# Mutations at the interface between a minibinder and a DinB family protein

The target is a DinB family protein from *Brevibacillus invocatus*.

Target sequence: MDHDRTLLSFQGMADWIEGLRDVDDEIWIKPTATEKWSIAEILSHLMFWDRYLISDVLPSVVKGQEVSFPAFDSYNQRAADYVRSGLSKTELIEEAILVRDRLVLELLEMPADFRNKHVLVNGDAHCPRTAVPYTLSYLVHEFYEHDQHHKAQIEHFLNELIQPK

Starting minibinder sequence: MELSAADVEFAKAKARRLIRQMRRYRRQPGSPESARRFIRNFDEFFFRLSRLHGKGGLSEEDWEYILEERDDLIAEFKEARRR

Predicted starting complex, target first:
Amino acid sequence: MDHDRTLLSFQGMADWIEGLRDVDDEIWIKPTATEKWSIAEILSHLMFWDRYLISDVLPSVVKGQEVSFPAFDSYNQRAADYVRSGLSKTELIEEAILVRDRLVLELLEMPADFRNKHVLVNGDAHCPRTAVPYTLSYLVHEFYEHDQHHKAQIEHFLNELIQPK
Amino acid sequence: MELSAADVEFAKAKARRLIRQMRRYRRQPGSPESARRFIRNFDEFFFRLSRLHGKGGLSEEDWEYILEERDDLIAEFKEARRR
């Protein structure tokens, strides 16, 4: 049976995160745009959602239970607060890579039929936005698209710094 | 459950990244709290990797290398934290 191509995409994100070591410390904490997150806050945000996939989403799918997502604003604030706890750039990068690599290993361990089973998410059988039936594979794809959005946000910000307006 | 050749290569690549991360972290460990979180995540990652090995995802040679590196790195972390 064909390998889940989503795992390849998730692996590439950890490699991209490795490259963030080269970002200067002062750039690391600078807002990417007016009233937007810094690179540090974006990376913490991505890592906290990887943690949630590991701690809550994957176990729920394995147990055949409904998947619940928390209130997004409060969960995202916890990720931002984590950056302010005194964590260095290196500490955050190392933790984010380790968490992502663990998530990929847990997805590899999961049988393909579990990844494709229909699940309820916050009581819905279909994503209200897309009308697509919820499966773990669908959710992982949505998190992949989320990765690409934030990757583009960071890359745009870094490119703006080296190219005058 | 079947592991594809691509899945085996992913497991190997992640084992190699784990080793590099631990070597870097050993050279520049963070705060004691950060070190404890890192070691906890390292232990859970290792547990998952050991399960993948039990399913034939890693050769015995690769597995033995990882075990030796894990033990060495953990011992070095304990020594570094005492300083």

All structures here are computed rather than measured, as is every verdict on whether a mutation strengthens, weakens or maintains binding.

## The first helix and its neighbors

The first candidate changes Ala6 to Gln in the binder's first helix and is a better predicted binder than the starting design. Alanine has no lasting contact with the target, whereas the longer glutamine reaches target Asp4, which probably extends the edge of the interface. This candidate becomes the parent, the design on which further mutations are made.

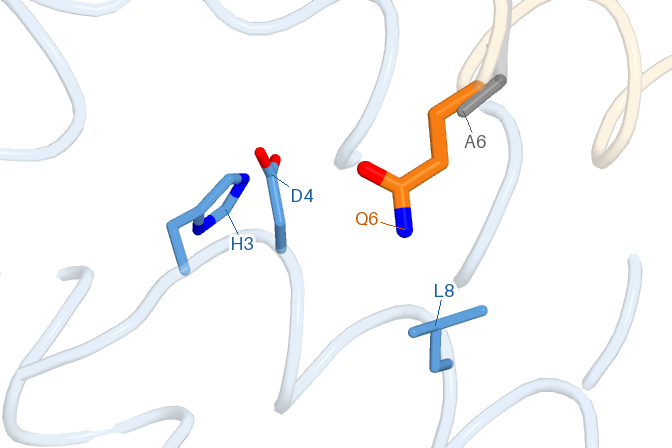
Ala6 to Gln near target His3, Asp4 and Leu8, with the old side chain gray, the new one orange and target residues blue. Throughout, dashed lines are the polar contacts of just the one model drawn; a bond that most other predictions lack is treated as absent in the text.

The next candidate combines Ala11 to Glu, Ser31 to Asn and Glu44 to Lys, and the predicted effect is strongly negative. In the parent, Ala11 grazes target Leu105, the backbone of loop residue Ser31 hydrogen-bonds to target Glu91, and Glu44, on the second helix, forms a salt bridge with target Arg102. The variant cannot be placed reliably on the target. Lysine facing arginine would turn attraction into repulsion, although either accompanying mutation could contribute.

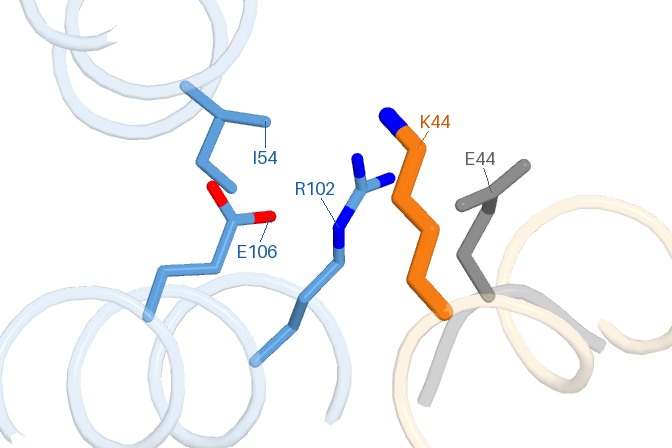
Glu44 to Lys, overlaid on the parent's pose, near target Ile54, Arg102 and Glu106.

Mutating Arg17 to Met, Gly30 to Tyr and Asn41 to Phe is predicted to diminish binding sharply. The parent's Arg17, on the first helix, lies against target Ala14 and Ile97 and pairs with target Asp15 and Asp101. Gly30 only skims target Glu91, while Asn41 rests on target Leu98. No dependable model of the complex emerges. Methionine cannot form arginine's salt bridges, a plausible cause, but the two new aromatic rings may also fit poorly.

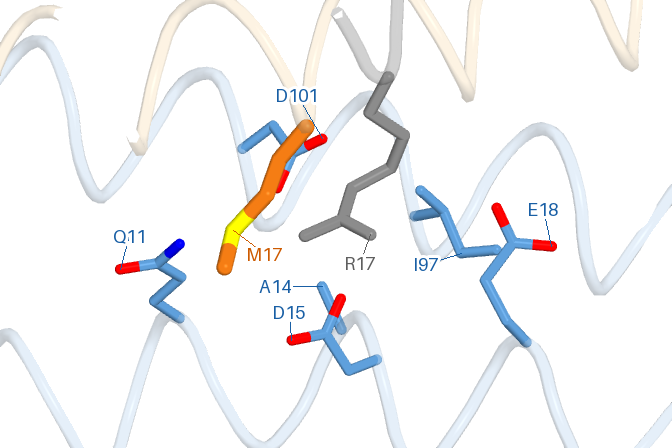
Arg17 to Met, overlaid on the parent's pose, near target Gln11, Ala14, Asp15, Glu18, Ile97 and Asp101.

Changing Phe10 to Leu leaves predicted binding about level with the parent. The ring on the first helix covers target Leu7, Leu8, Gln11 and Leu108. Leucine retains Gln11 and Leu108, and binder Gln6 now reaches Leu8. A smaller hydrophobic side chain seems adequate, but the parent is kept.

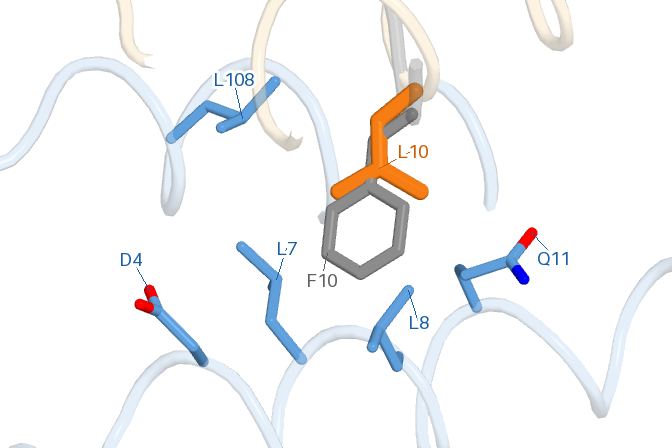
Phe10 to Leu among target Asp4, Leu7, Leu8, Gln11 and Leu108.

## The surface around target Leu98 and Leu105

A candidate carrying Phe45 to Val, Leu52 to Phe and Trp63 to Phe scores far above the parent. On the binder's second helix, Phe45 spans target Leu98, Asp101, Arg102 and Leu105, and valine keeps Leu98 and Arg102. Further along, Leu52 has no steady partner, but phenylalanine there reaches target Leu105, Leu108 and Glu109. Position 63, on the third helix, makes no sustained contact with either side chain.

Shifting aromatic bulk along the helix may let it settle better while covering more of the target's exposed leucines, though no mutation is tested alone. All three are carried forward.

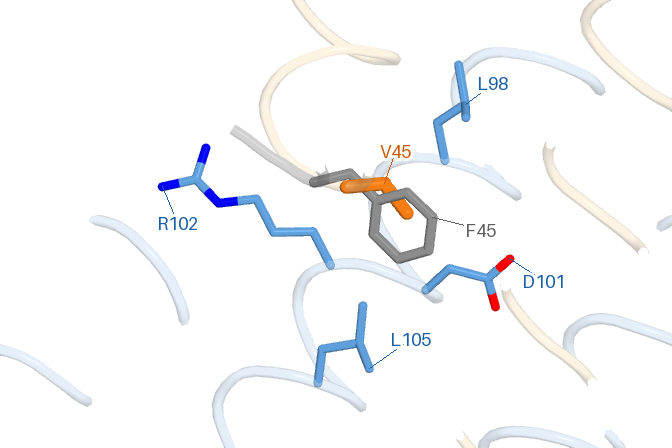
Phe45 to Val beside target Leu98, Asp101, Arg102 and Leu105.

The combination of Arg17 to Asn, Arg24 to Glu and Arg48 to Glu is computed to be highly unfavorable. Each of these arginines faces acidic target residues in the parent: Arg17 pairs with Asp15, Glu18 and Asp101, Arg24 with Glu18 and Glu94, and Arg48 with Glu106. The variant's placement is too uncertain to interpret. Replacing these positive charges with neutral or negative ones probably spoils the electrostatic match, even though Arg24 and Arg48 also sit near target arginines.

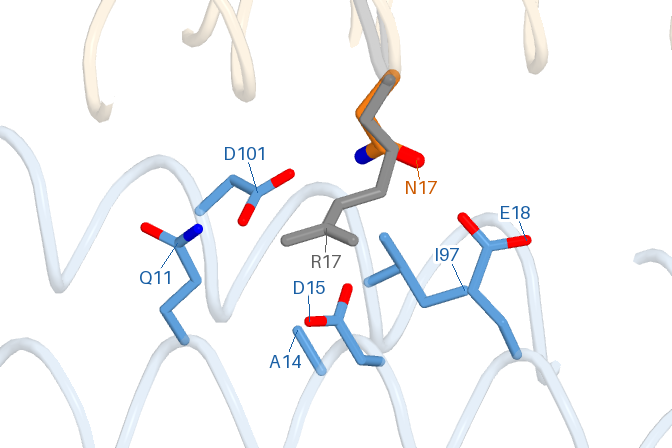
Arg17 to Asn, overlaid on the parent's pose, near target Gln11, Ala14, Asp15, Glu18, Ile97 and Asp101.

Together, Lys14 to Ile, Gln21 to Leu and Gln28 to Arg are predicted to boost binding. On the first helix, Ile14 gives up lysine's salt bridge to target Asp101 and hydrogen bond to target Gln11, yet still lies against Asp101, Val104 and Leu105. Leu21 likewise sheds hydrogen bonds to target Glu94 while staying on Ile97 and Leu98. Loop position 28 has no stable contact before or after, and binder Asn41 gains a hydrogen bond to target Arg51.

Nonpolar side chains may suit these greasy patches better, being cheaper to remove from water, but the credit belongs to the set. It becomes the new parent.

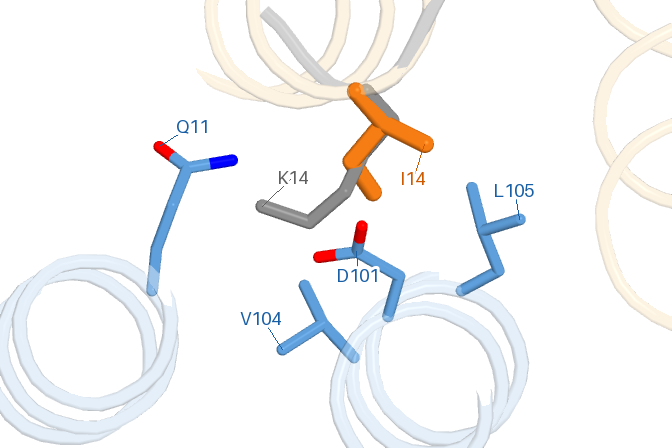
Lys14 to Ile beside target Gln11, Asp101, Val104 and Leu105.

## Charged and polar borders

Shortening Glu44 to Asp has an essentially neutral predicted effect. Aspartate lies less closely against target Arg102 but preserves the salt bridge. Given the earlier candidate with lysine here, charge may matter more than length. The parent keeps Glu44.

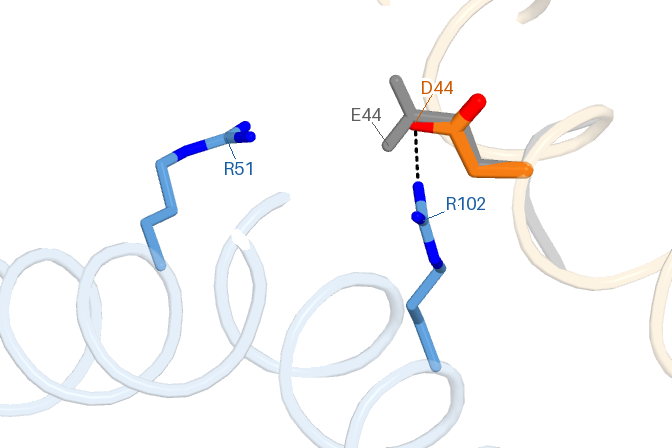
Glu44 to Asp near target Arg51 and Arg102.

With Asp7 to Gln, Arg16 to Glu and Arg48 to Val, the candidate scores on a par with the parent and is not adopted. Gln7 removes a negative charge near target Asp4 and hydrogen-bonds to the backbone of target Leu108. Position 16 stays out of the interface. Val48 still touches target Leu105, losing both the salt bridges to target Glu106 and Glu109 and the like-charge encounter with target Arg102. Gains and losses may cancel, but Arg48 appears dispensable in this setting.

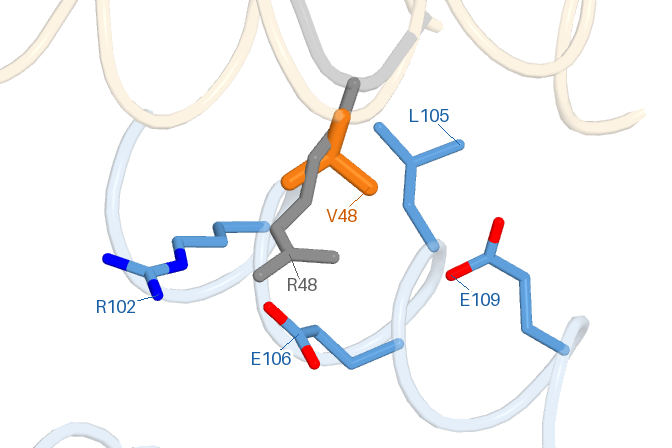
Arg48 to Val near target Arg102, Leu105, Glu106 and Glu109.

Replacing Ala13 with Arg makes little difference to predicted binding. Alanine, on the first helix, only brushes target Gln11, whereas arginine leans on it and forms a hydrogen bond. Such a bond may gain little over bonding to water, and binder Arg17 meanwhile loses touch with target Ala14. The parent is unchanged.

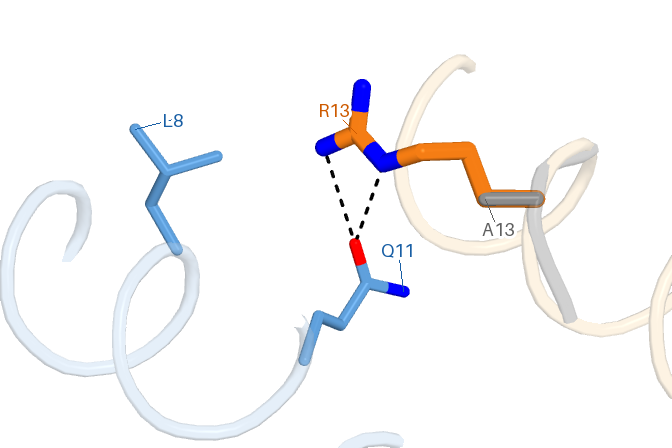
Ala13 to Arg near target Leu8 and Gln11.

## Side-chain size along the first helix

Asp7 to Tyr, Ile14 to Val and Arg24 to Tyr together yield a comparable predicted binder, which is not carried forward. Tyr7 spreads over target Leu105, Leu108 and Glu109, hydrogen-bonding to the last, while binder Phe52 loses those same leucines. The smaller Val14 keeps target Asp101 but no longer reaches Val104 or Leu105. Tyr24 forfeits the salt bridge to target Glu18 and rests against target Arg21 and Thr90. Coverage seems to be redistributed rather than increased.

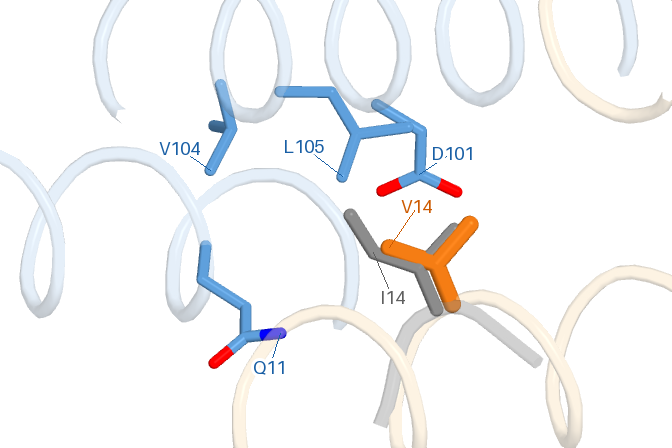
Ile14 to Val beside target Gln11, Asp101, Val104 and Leu105.

Phe10 to Leu, now made on the current parent, again scores about the same. This time leucine keeps all of the ring's partners, target Leu7, Leu8, Gln11 and Leu108. The patch apparently accepts either hydrophobic side chain, and Phe10 stays.

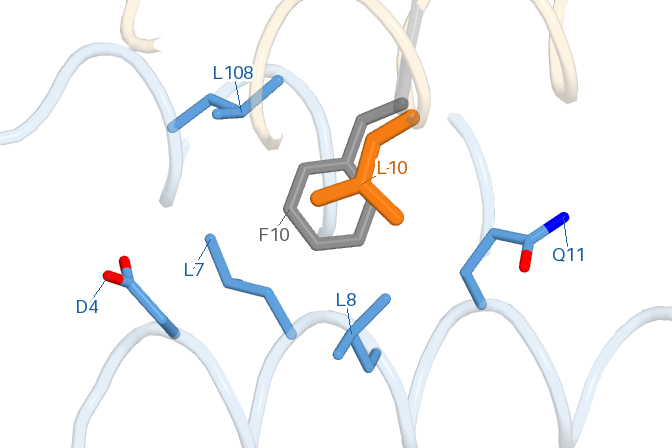
Phe10 to Leu in the current parent, among target Asp4, Leu7, Leu8, Gln11 and Leu108.

## The second helix and the facing side of the first

A candidate with Tyr25 to Asn, Asn41 to Gln and Val45 to Ser is a much poorer predicted binder. Asn25 gains a hydrogen bond to target Glu94, which tyrosine only grazes. Gln41 remains on target Leu98 but loses the hydrogen bond to target Arg51. Where Val45 sits against target Leu98, Asp101 and Arg102, serine makes only glancing contact. A small polar residue probably leaves this central spot poorly filled, although the other mutations may share responsibility.

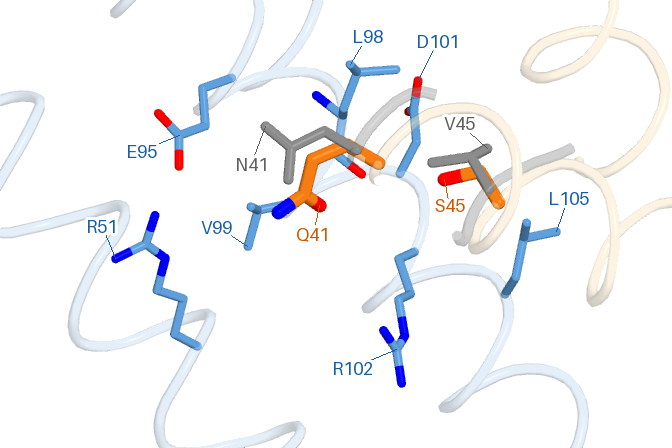
Val45 to Ser and Asn41 to Gln near target Arg51, Glu95, Leu98, Val99, Asp101, Arg102 and Leu105.

For Arg20 to Glu, Phe38 to Leu and Arg48 to Asp, the predicted effect is large and negative. Glu20 loses arginine's salt bridge to target Glu18, and Leu38 scarcely reaches target Glu94 and Leu98, both of which the ring covers. Asp48 pairs with target Arg102 but puts a negative charge beside target Glu106 and abandons the bridges to Glu106 and Glu109. Since an earlier candidate tolerates Val48, those lost bridges alone are an unlikely explanation. The new repulsion or the losses at positions 20 and 38 may matter more.

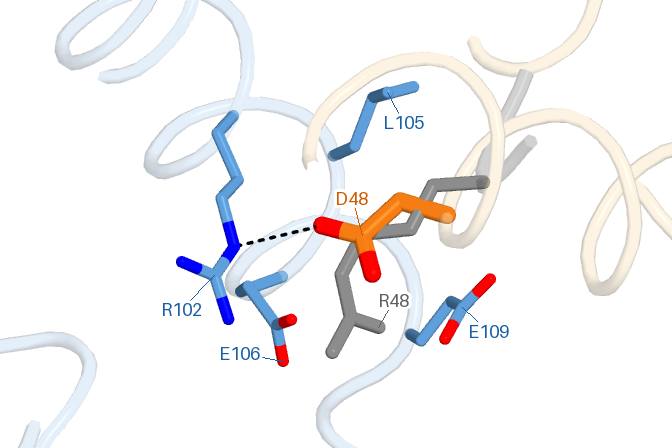
Arg48 to Asp near target Arg102, Leu105, Glu106 and Glu109.

Combining Phe10 to Leu, Asn41 to Lys and Val45 to Glu scores well below the parent. Leu10 keeps most of the ring's contacts and is neutral by itself, so suspicion falls on the other two. Lys41 loses the hydrogen bond to target Arg51 and hardly meets target Leu98. Glu45 touches target Arg102 and Leu105 but leaves Leu98, and binder Glu44 loses its bridge to Arg102. Charged side chains seem ill suited to covering Leu98.

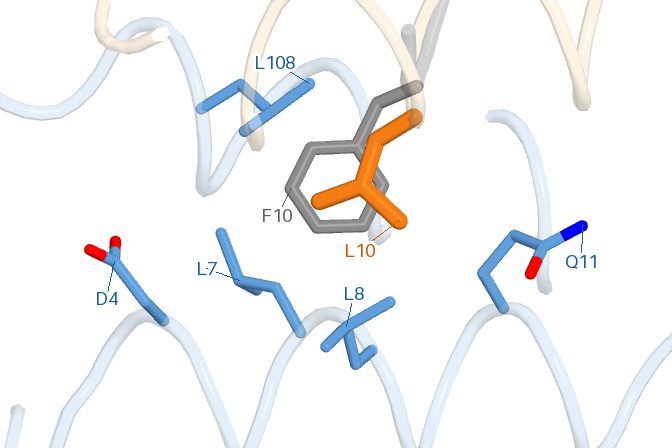
Phe10 to Leu, one of this candidate's three mutations, among target Asp4, Leu7, Leu8, Gln11 and Leu108.

Arg17 to Leu, Tyr25 to Trp and Arg48 to Lys are jointly computed to be very unfavorable, and no trustworthy bound arrangement is found. Tyr25 has only a marginal contact with target Glu94, and Lys48 retains the charge that pairs with target Glu106 and Glu109. Leu17, however, cannot bridge to target Asp15 and Asp101. Every candidate lacking Arg17 loses a reliable placement, which implicates this residue, although it is never mutated alone.

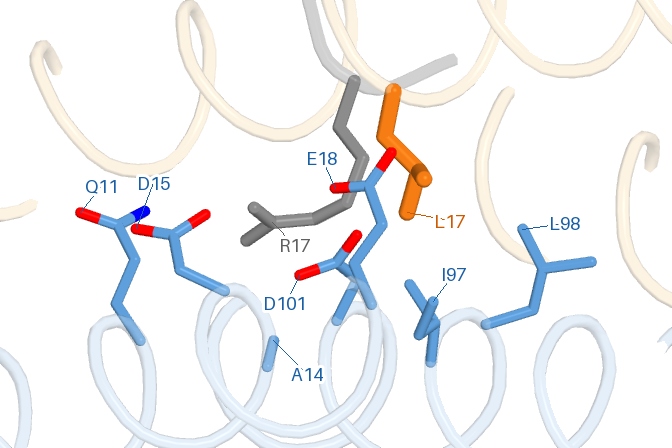
Arg17 to Leu, overlaid on the parent's pose, near target Gln11, Ala14, Asp15, Glu18, Ile97, Leu98 and Asp101.

## The interface as a whole

The best design is the seventh candidate, which carries Ala6 to Gln, Lys14 to Ile, Gln21 to Leu, Gln28 to Arg, Phe45 to Val, Leu52 to Phe and Trp63 to Phe. It is a far better predicted binder than the starting design, and its interface is modelled with confidence.

Final sequence: MELSAQDVEFAKAIARRLIRLMRRYRRRPGSPESARRFIRNFDEVFFRLSRFHGKGGLSEEDFEYILEERDDLIAEFKEARRR

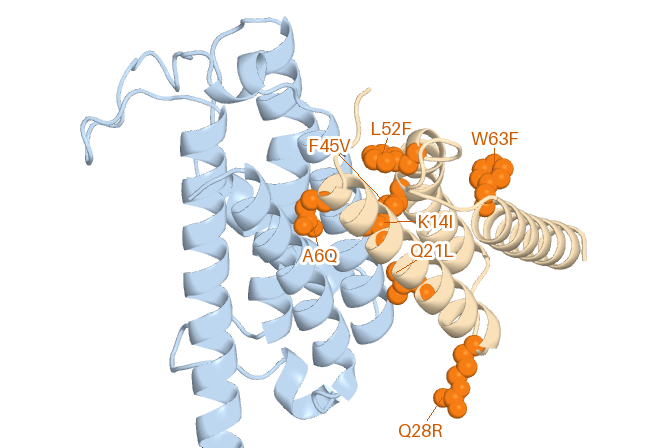
The final complex, with the target pale blue, the binder pale orange and side chains that differ from the start as orange spheres.

The predictions favor a binder that covers the target's exposed Ile97, Leu98, Val104, Leu105 and Leu108 with nonpolar side chains. Here these are Ile14 and Leu21 on the first helix and Phe38, Val45 and Phe52 on the second. At the edge, binder position 10 takes Phe or Leu against target Leu7 and Leu8, and Gln6 extends the contact to target Asp4.

Around this core, the predictions favor complementary charges: above all binder Arg17 against target Asp15 and Asp101, probably also Arg20 against target Glu18, and Glu or Asp at binder position 44 against target Arg102. Asn41 seems worth keeping beside target Leu98 and Arg51, while binder positions 7, 13 and 24 allow more latitude.

Mostly on the evidence of combined mutations, the changes to avoid are removing Arg17, placing polar or charged residues at position 45, enlarging Asn41, shrinking Phe38, and reversing the charge at positions 20, 24, 44 or 48.